# Mutating a minibinder against a Vibrio cadherin-like domain

The target is a cadherin-like domain-containing protein from Vibrio parahaemolyticus.

Target sequence: VTVTVNPVNDAPTIKVDAVESITEDAVSTDTVVATLEVVDTDTPEDQLTVSLENNSNGYFMLVGNEVKLTQAGVDAVNNDELNLKDLTISASVSDGVNPTASDSDSLVVNRVNDAPTVENAIADQV

Starting binder sequence: SSPEEFAKIYVDAFKGSKMTDKKEIMKVFKTNVKSNAKNESEEYIDEVIKEFAKEMGFDYEELKELFQ

Here is the predicted structure of the unmutated complex.
Amino acid sequence: VTVTVNPVNDAPTIKVDAVESITEDAVSTDTVVATLEVVDTDTPEDQLTVSLENNSNGYFMLVGNEVKLTQAGVDAVNNDELNLKDLTISASVSDGVNPTASDSDSLVVNRVNDAPTVENAIADQV
Amino acid sequence: SSPEEFAKIYVDAFKGSKMTDKKEIMKVFKTNVKSNAKNESEEYIDEVIKEFAKEMGFDYEELKELFQ
Repeated sequence: VTVTVNPVNDAPTIKVDAVESITEDAVSTDTVVATLEVVDTDTPEDQLTVSLENNSNGYFMLVGNEVKLTQAGVDAVNNDELNLKDLTISASVSDGVNPTASDSDSLVVNRVNDAPTVENAIADQV
Repeated sequence: SSPEEFAKIYVDAFKGSKMTDKKEIMKVFKTNVKSNAKNESEEYIDEVIKEFAKEMGFDYEELKELFQ
């Protein structure tokens, strides 16, 4: 009997672990909004392609295994007219052979100048 | 956003990091441009490369070769 050991590797996996929250006016291009955990037992890490997905606004960039705010992201978080309440970080990984794997996670944007509305003024105790 | 604004986003990230090796910075920059500007024209991407090289003090032709 012949045991054929093809270089059939398992698809890589990716997990996006977003921070719980960020706060407007307290962010910078050093602000880490998520970390990526990439695992592929069959492929060296330098042969994996990691991409950010759904990043058309350009809010995020990859630096190593960290996702940081871009200048566009900082400006958006600080823009009271946009009034962002959350951000979603999406990423994918490919080994060039298997279907790509993807994951997403979200964080809360804390507004500094977001005074309570009349509806919530009395209950805003937390 | 303009290519100039796009490039400055990466400039800020790398200037704030401990990464000082030029070849490593260029490779990481290529990765992010390929990921985040994948739907942009070659002309747009070339302008991003020009601006990044200018702001980082890198040779434009050397950086552009990585994108070939």

All structures and changes in binding described here are computed predictions, not measurements.

Round 1. The mutation L66A shortens a leucine in the binder's fourth helix that has no stable contact with the target. The predicted effect is about neutral, so the starting design remains the incumbent, the best design so far. Alanine makes no stable contact either, suggesting that this side chain matters little to the interface.

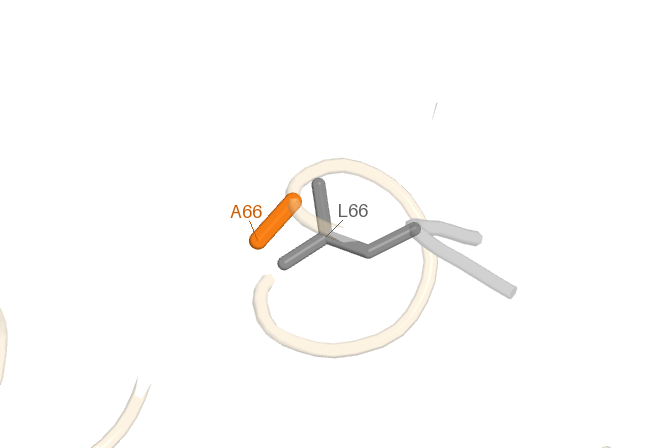
L66A, with the old side chain in gray and the new one in orange; target residues, blue in close-ups, are too distant to appear here. Only one of the repeated predictions is pictured each time, with dashes for its possible hydrogen bonds; the description keeps to bonds found in a majority of the models.

Round 2. T31I and S35R change the binder's second helix together. T31 grazes target V50, while S35 rests against target S51 and hydrogen-bonds to the backbone of target L52. The pair scores far below the incumbent and is dropped. No reliable bound arrangement emerges. Arginine may be too long for a site where serine reaches the target backbone, but either mutation could be responsible.

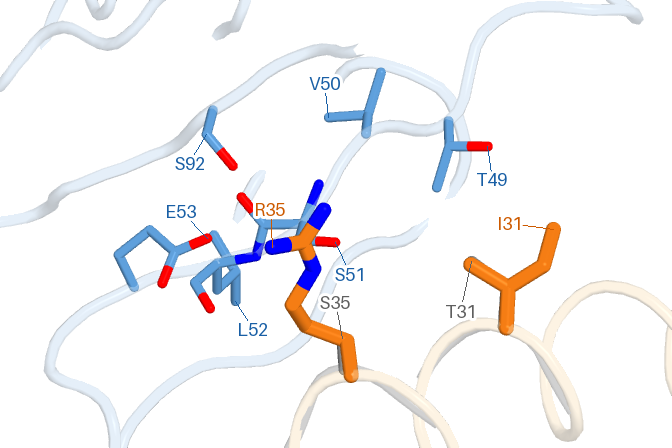
T31I and S35R, laid onto the incumbent's pose, beside target T49 through E53 and S92.

Round 3. I9L and F14L put two leucines into the binder's first helix, where I9 lies against target T70, Q71 and A72, and F14 against target M61. This design ranks better and becomes the incumbent. L9 keeps only the T70 contact, L14 has no persistent partner, and binder N36 now leans on target N55. The mutated residues touch less of the target, so the gain may come from how the helix sits; this round cannot apportion it between them.

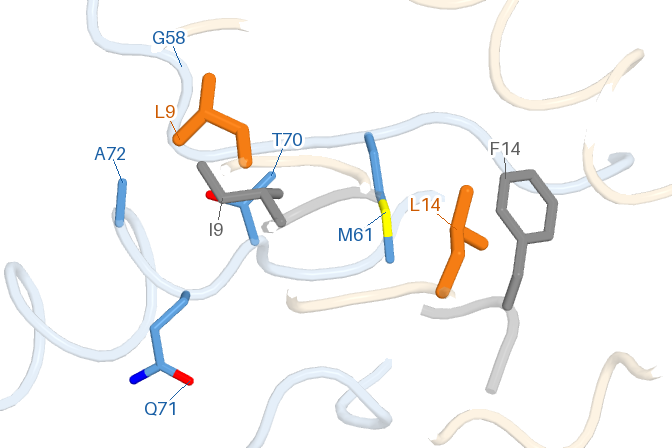
I9L and F14L with target G58, M61, T70, Q71 and A72.

Round 4. F6R places a positive charge in the first helix, replacing a phenylalanine without a lasting target contact. The mutation is predicted to diminish binding and is set aside. Arginine finds no partner either. Binder L9 and L14 gain contacts with target A72 and M61, respectively, but binder T31 loses target L62, and binder N36 loses a hydrogen bond to the backbone of target N55. The effect seems indirect, perhaps a shift in the binder's seating.

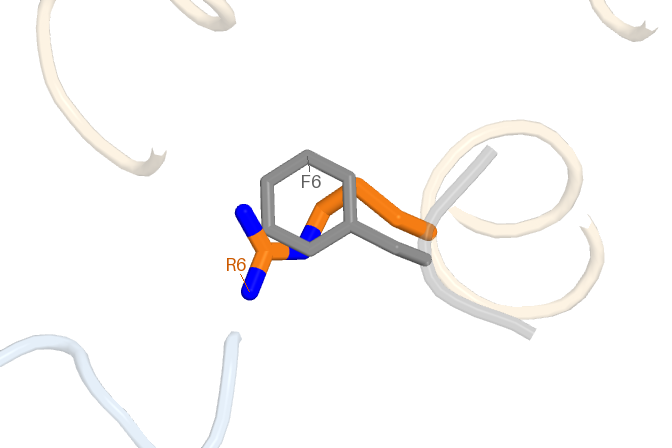
F6R, with no target residue near enough to draw.

Round 5. N32I replaces a second-helix asparagine that nestles against target M61 and L62 and hydrogen-bonds to the L62 backbone. The variant ranks far worse, and N32 stays. The binder can no longer be placed with confidence. Isoleucine is similar in size but has no side-chain hydrogen-bonding groups, so a likely cause is the loss of a polar partner for the target strand.

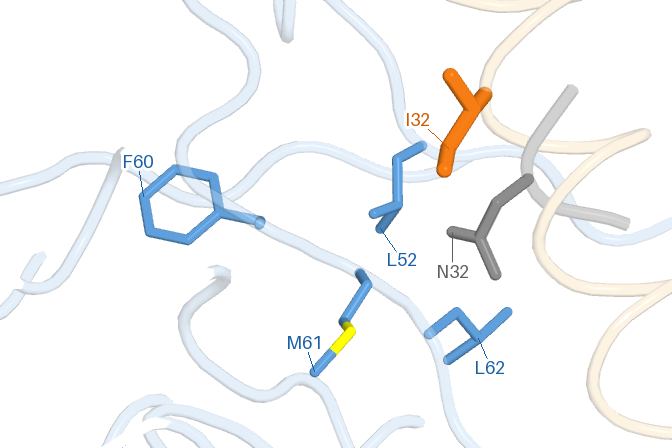
N32I with target L52, F60, M61 and L62.

Round 6. V48M lengthens a third-helix residue that makes no regular contact with the target. The predicted effect is positive, and M48 joins L9 and L14 in the incumbent. Methionine also stays off the interface. Elsewhere, binder L9 reaches target A72, binder L14 reaches target M61, and binder N36 trades its hydrogen bond to the backbone of target N55 for one to the side chain. Methionine generally suits helices better than valine and may adjust the binder's internal packing, though the contacts do not establish a cause.

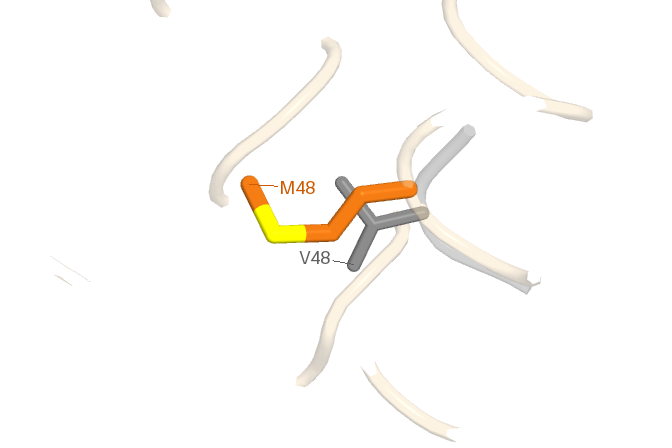
V48M, with no target residue within drawing range.

Round 7. L9F puts an aromatic ring where the first-helix leucine meets target T70 and A72. It is predicted to destabilize the complex greatly, so leucine is retained. There is no trustworthy pose to inspect, but a larger, more rigid side chain plausibly fits this patch poorly.

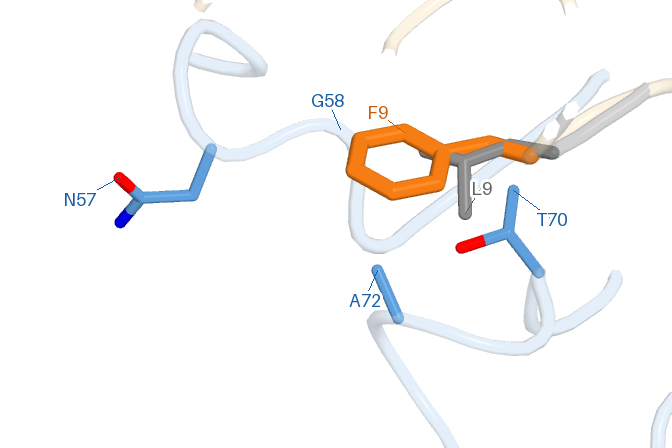
L9F with target N57, G58, T70 and A72.

Round 8. Y10V and S35T alter the first and second helices. Binder Y10 lies against target M61, and binder S35 contacts target S51 and bonds to the target's L52 backbone. Together they score far below the incumbent, and neither is kept. The bound geometry becomes uncertain. Valine may cover M61 less well than a ring does, or threonine's extra methyl may crowd the hydrogen bond; the two effects cannot be separated.

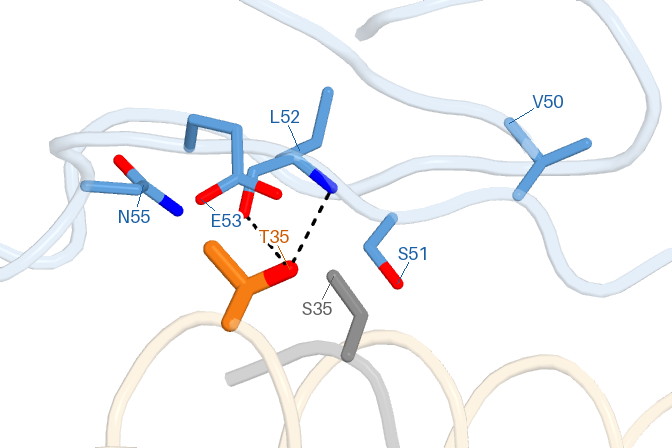
S35T with target V50, S51, L52, E53 and N55.

Round 9. F6H changes the first-helix phenylalanine, which in the current incumbent just brushes target S56 and G58. The mutation is predicted to boost binding greatly and is carried forward. Histidine has no consistent target contact, while binder A13 gains target T29 and binder L14 loses target M61. These shifts do not explain so large a gain. A compact polar ring may suit this spot better than either phenylalanine or the long, charged arginine.

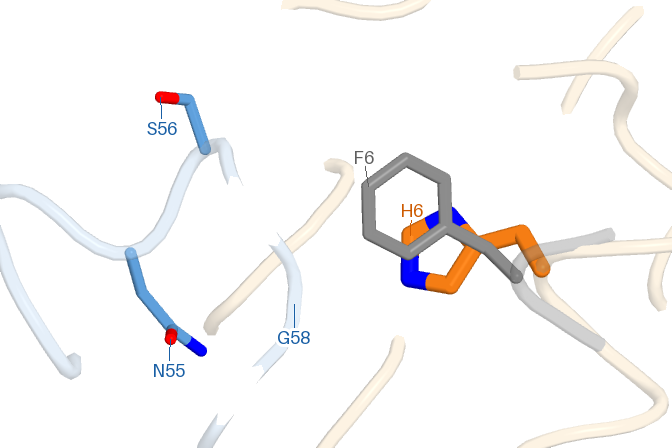
F6H with target N55, S56 and G58.

Round 10. S17T changes a binder loop residue that lightly touches target D30, and N32D puts an acid in place of the asparagine bonded to the backbone of target L62. The predicted effect is strongly negative, and the incumbent stands. No dependable complex is obtained. Aspartate has asparagine's shape but lacks its hydrogen-bond donor, an explanation consistent with round 5, although S17T may contribute too.

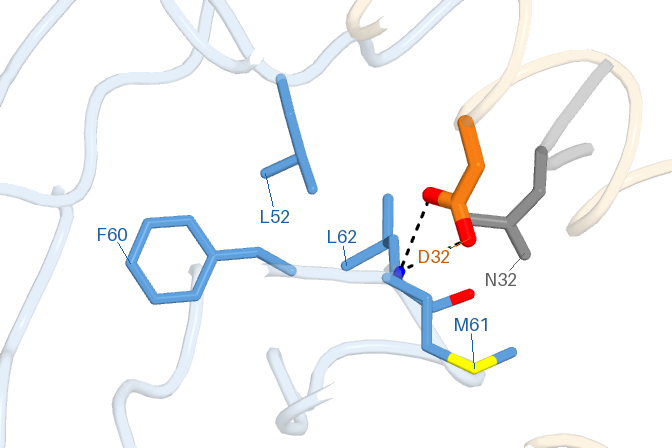
N32D with target L52, F60, M61 and L62.

Round 11. L9I restores the original isoleucine where leucine contacts target T70, and V33A trims a second-helix residue with no settled target contact. The combination ranks far worse and is discarded. I9 still meets T70 and A33 remains off the interface, so the contacts reveal neither the reason nor the mutation responsible.

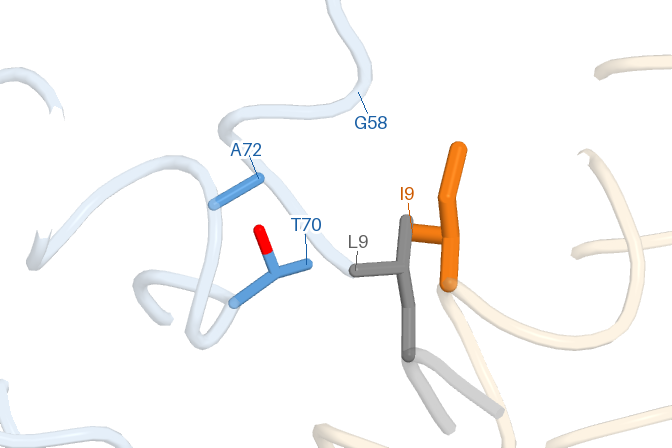
L9I with target G58, T70 and A72.

Round 12. L9I now comes alone, again replacing the leucine next to target T70. It scores far below the incumbent, which keeps L9. The T70 contact persists, yet this mutation suffices for a large loss without V33A. Isoleucine branches closer to the backbone than leucine, so shape or helix preference may be the cause. This hints that I9L helped in round 3, although the surrounding sequence has since changed.

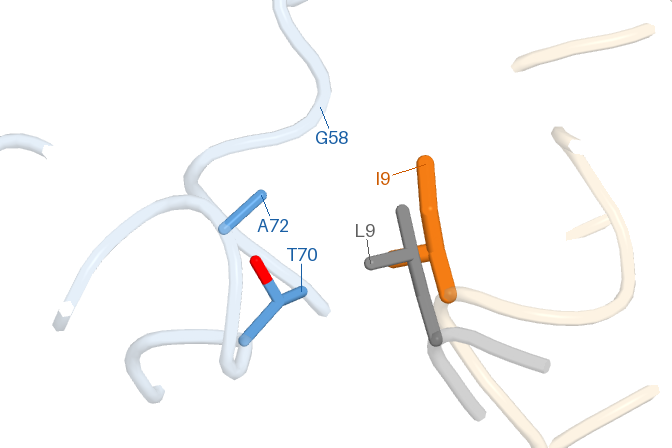
L9I as a single mutation, with target G58, T70 and A72.

Round 13. S17I puts a hydrophobic side chain in the binder loop, where serine skims target D30. Binding is predicted to diminish sharply, and serine stays. Isoleucine makes only glancing contact with target T29, D30 and K68. Binder L14 regains target M61, but binder L9 loses target T70. A greasy group probably gains little among these polar residues and may displace the first helix.

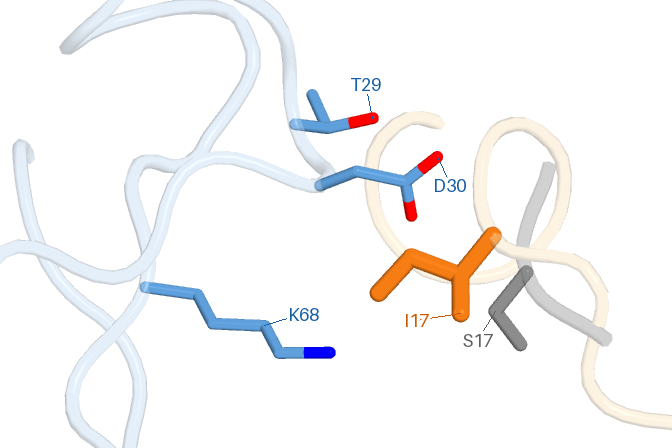
S17I with target T29, D30 and K68.

Round 14. N36D adds a negative charge to the second helix, where asparagine now makes only faint contact with target L52, N55 and F60. The variant ranks worse and is not adopted. Aspartate hydrogen-bonds to target N55 and binder L14 picks up target M61, while binder A13 loses target T29. The new bond may not repay the cost of stripping water from a charge, particularly with the acidic target E53 in the same loop.

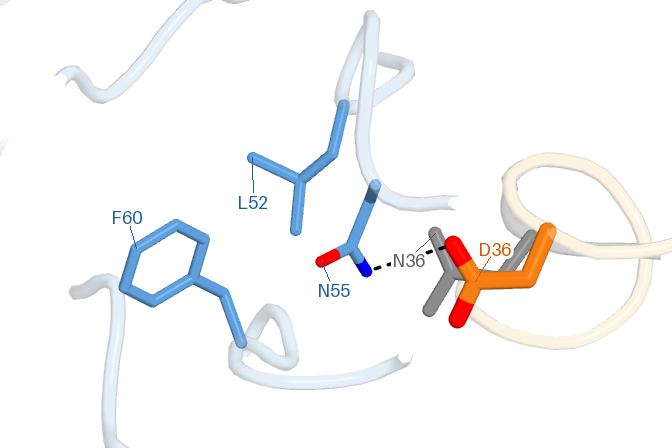
N36D with target L52, N55 and F60.

Round 15. N32W substitutes tryptophan for the asparagine that contacts target M61 and L62 and bonds to the latter's backbone. It is predicted to destabilize the complex severely, leaving the incumbent unchanged. No convincing binding mode remains. Tryptophan can donate a hydrogen bond, but its bulk probably prevents the close approach that asparagine makes.

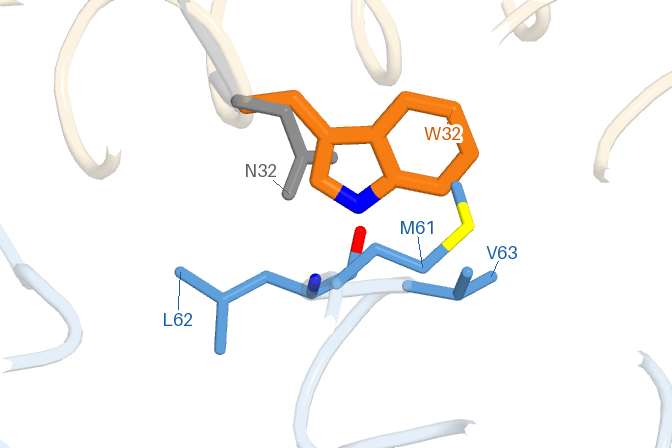
N32W, laid onto the incumbent's pose, with target M61, L62 and V63.

Round 16. N32Y puts tyrosine in place of the same asparagine beside target M61 and L62. It scores far below the incumbent, and N32 is kept. The binder's placement is again unresolved. Tyrosine's hydroxyl lies much farther out than asparagine's amide, which suggests that this site needs a suitable reach as well as hydrogen-bonding ability.

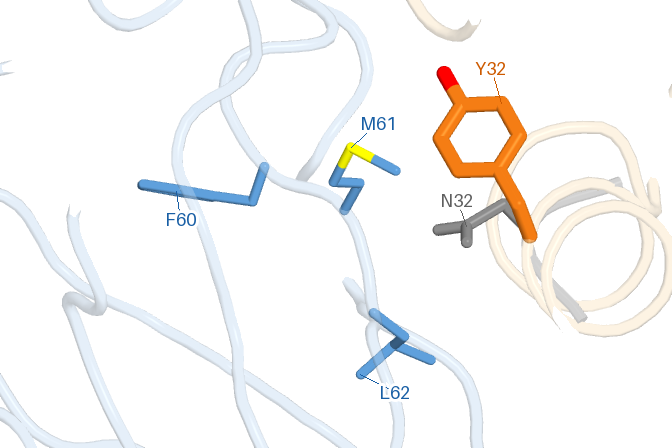
N32Y, laid onto the incumbent's pose, with target F60, M61 and L62.

The best design overall carries F6H, I9L, F14L and V48M. It ranks far better than the starting binder, and its interface is predicted with confidence.

Final binder sequence: SSPEEHAKLYVDALKGSKMTDKKEIMKVFKTNVKSNAKNESEEYIDEMIKEFAKEMGFDYEELKELFQ

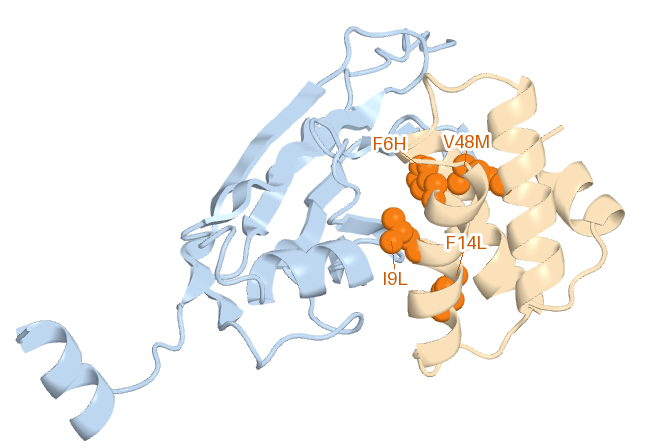
The final complex, with the target in pale blue, the binder in pale orange and side chains that differ from the start as orange spheres.

The predictions favor a binder whose second helix offers short polar side chains to the backbone of the target's strands. Binder N32, bonded to target L62, is the clearest case: every variant replacing it ranks far worse. Binder S35 plays a similar part at target L52, though its replacements are tested only alongside other mutations. Around them, binder V28 and T31 contact target V63 and L62, and binder K38 forms a salt bridge with target E53.

On the binder's first helix, the favored design sets Y10 and A13 against target M61, with A13 also reaching target T29. Beside target T70, the predictions prefer leucine at binder position 9 to isoleucine or phenylalanine. They also favor histidine at binder position 6 and methionine at 48, apparently through indirect effects. The binder changes they disfavor are hydrophobic or aromatic residues at 32, isoleucine at 17, arginine at 6 and aspartate at 36. Against this target, predicted binding appears to depend more on side-chain shape and well-placed backbone hydrogen bonds than on added bulk or extra contacts.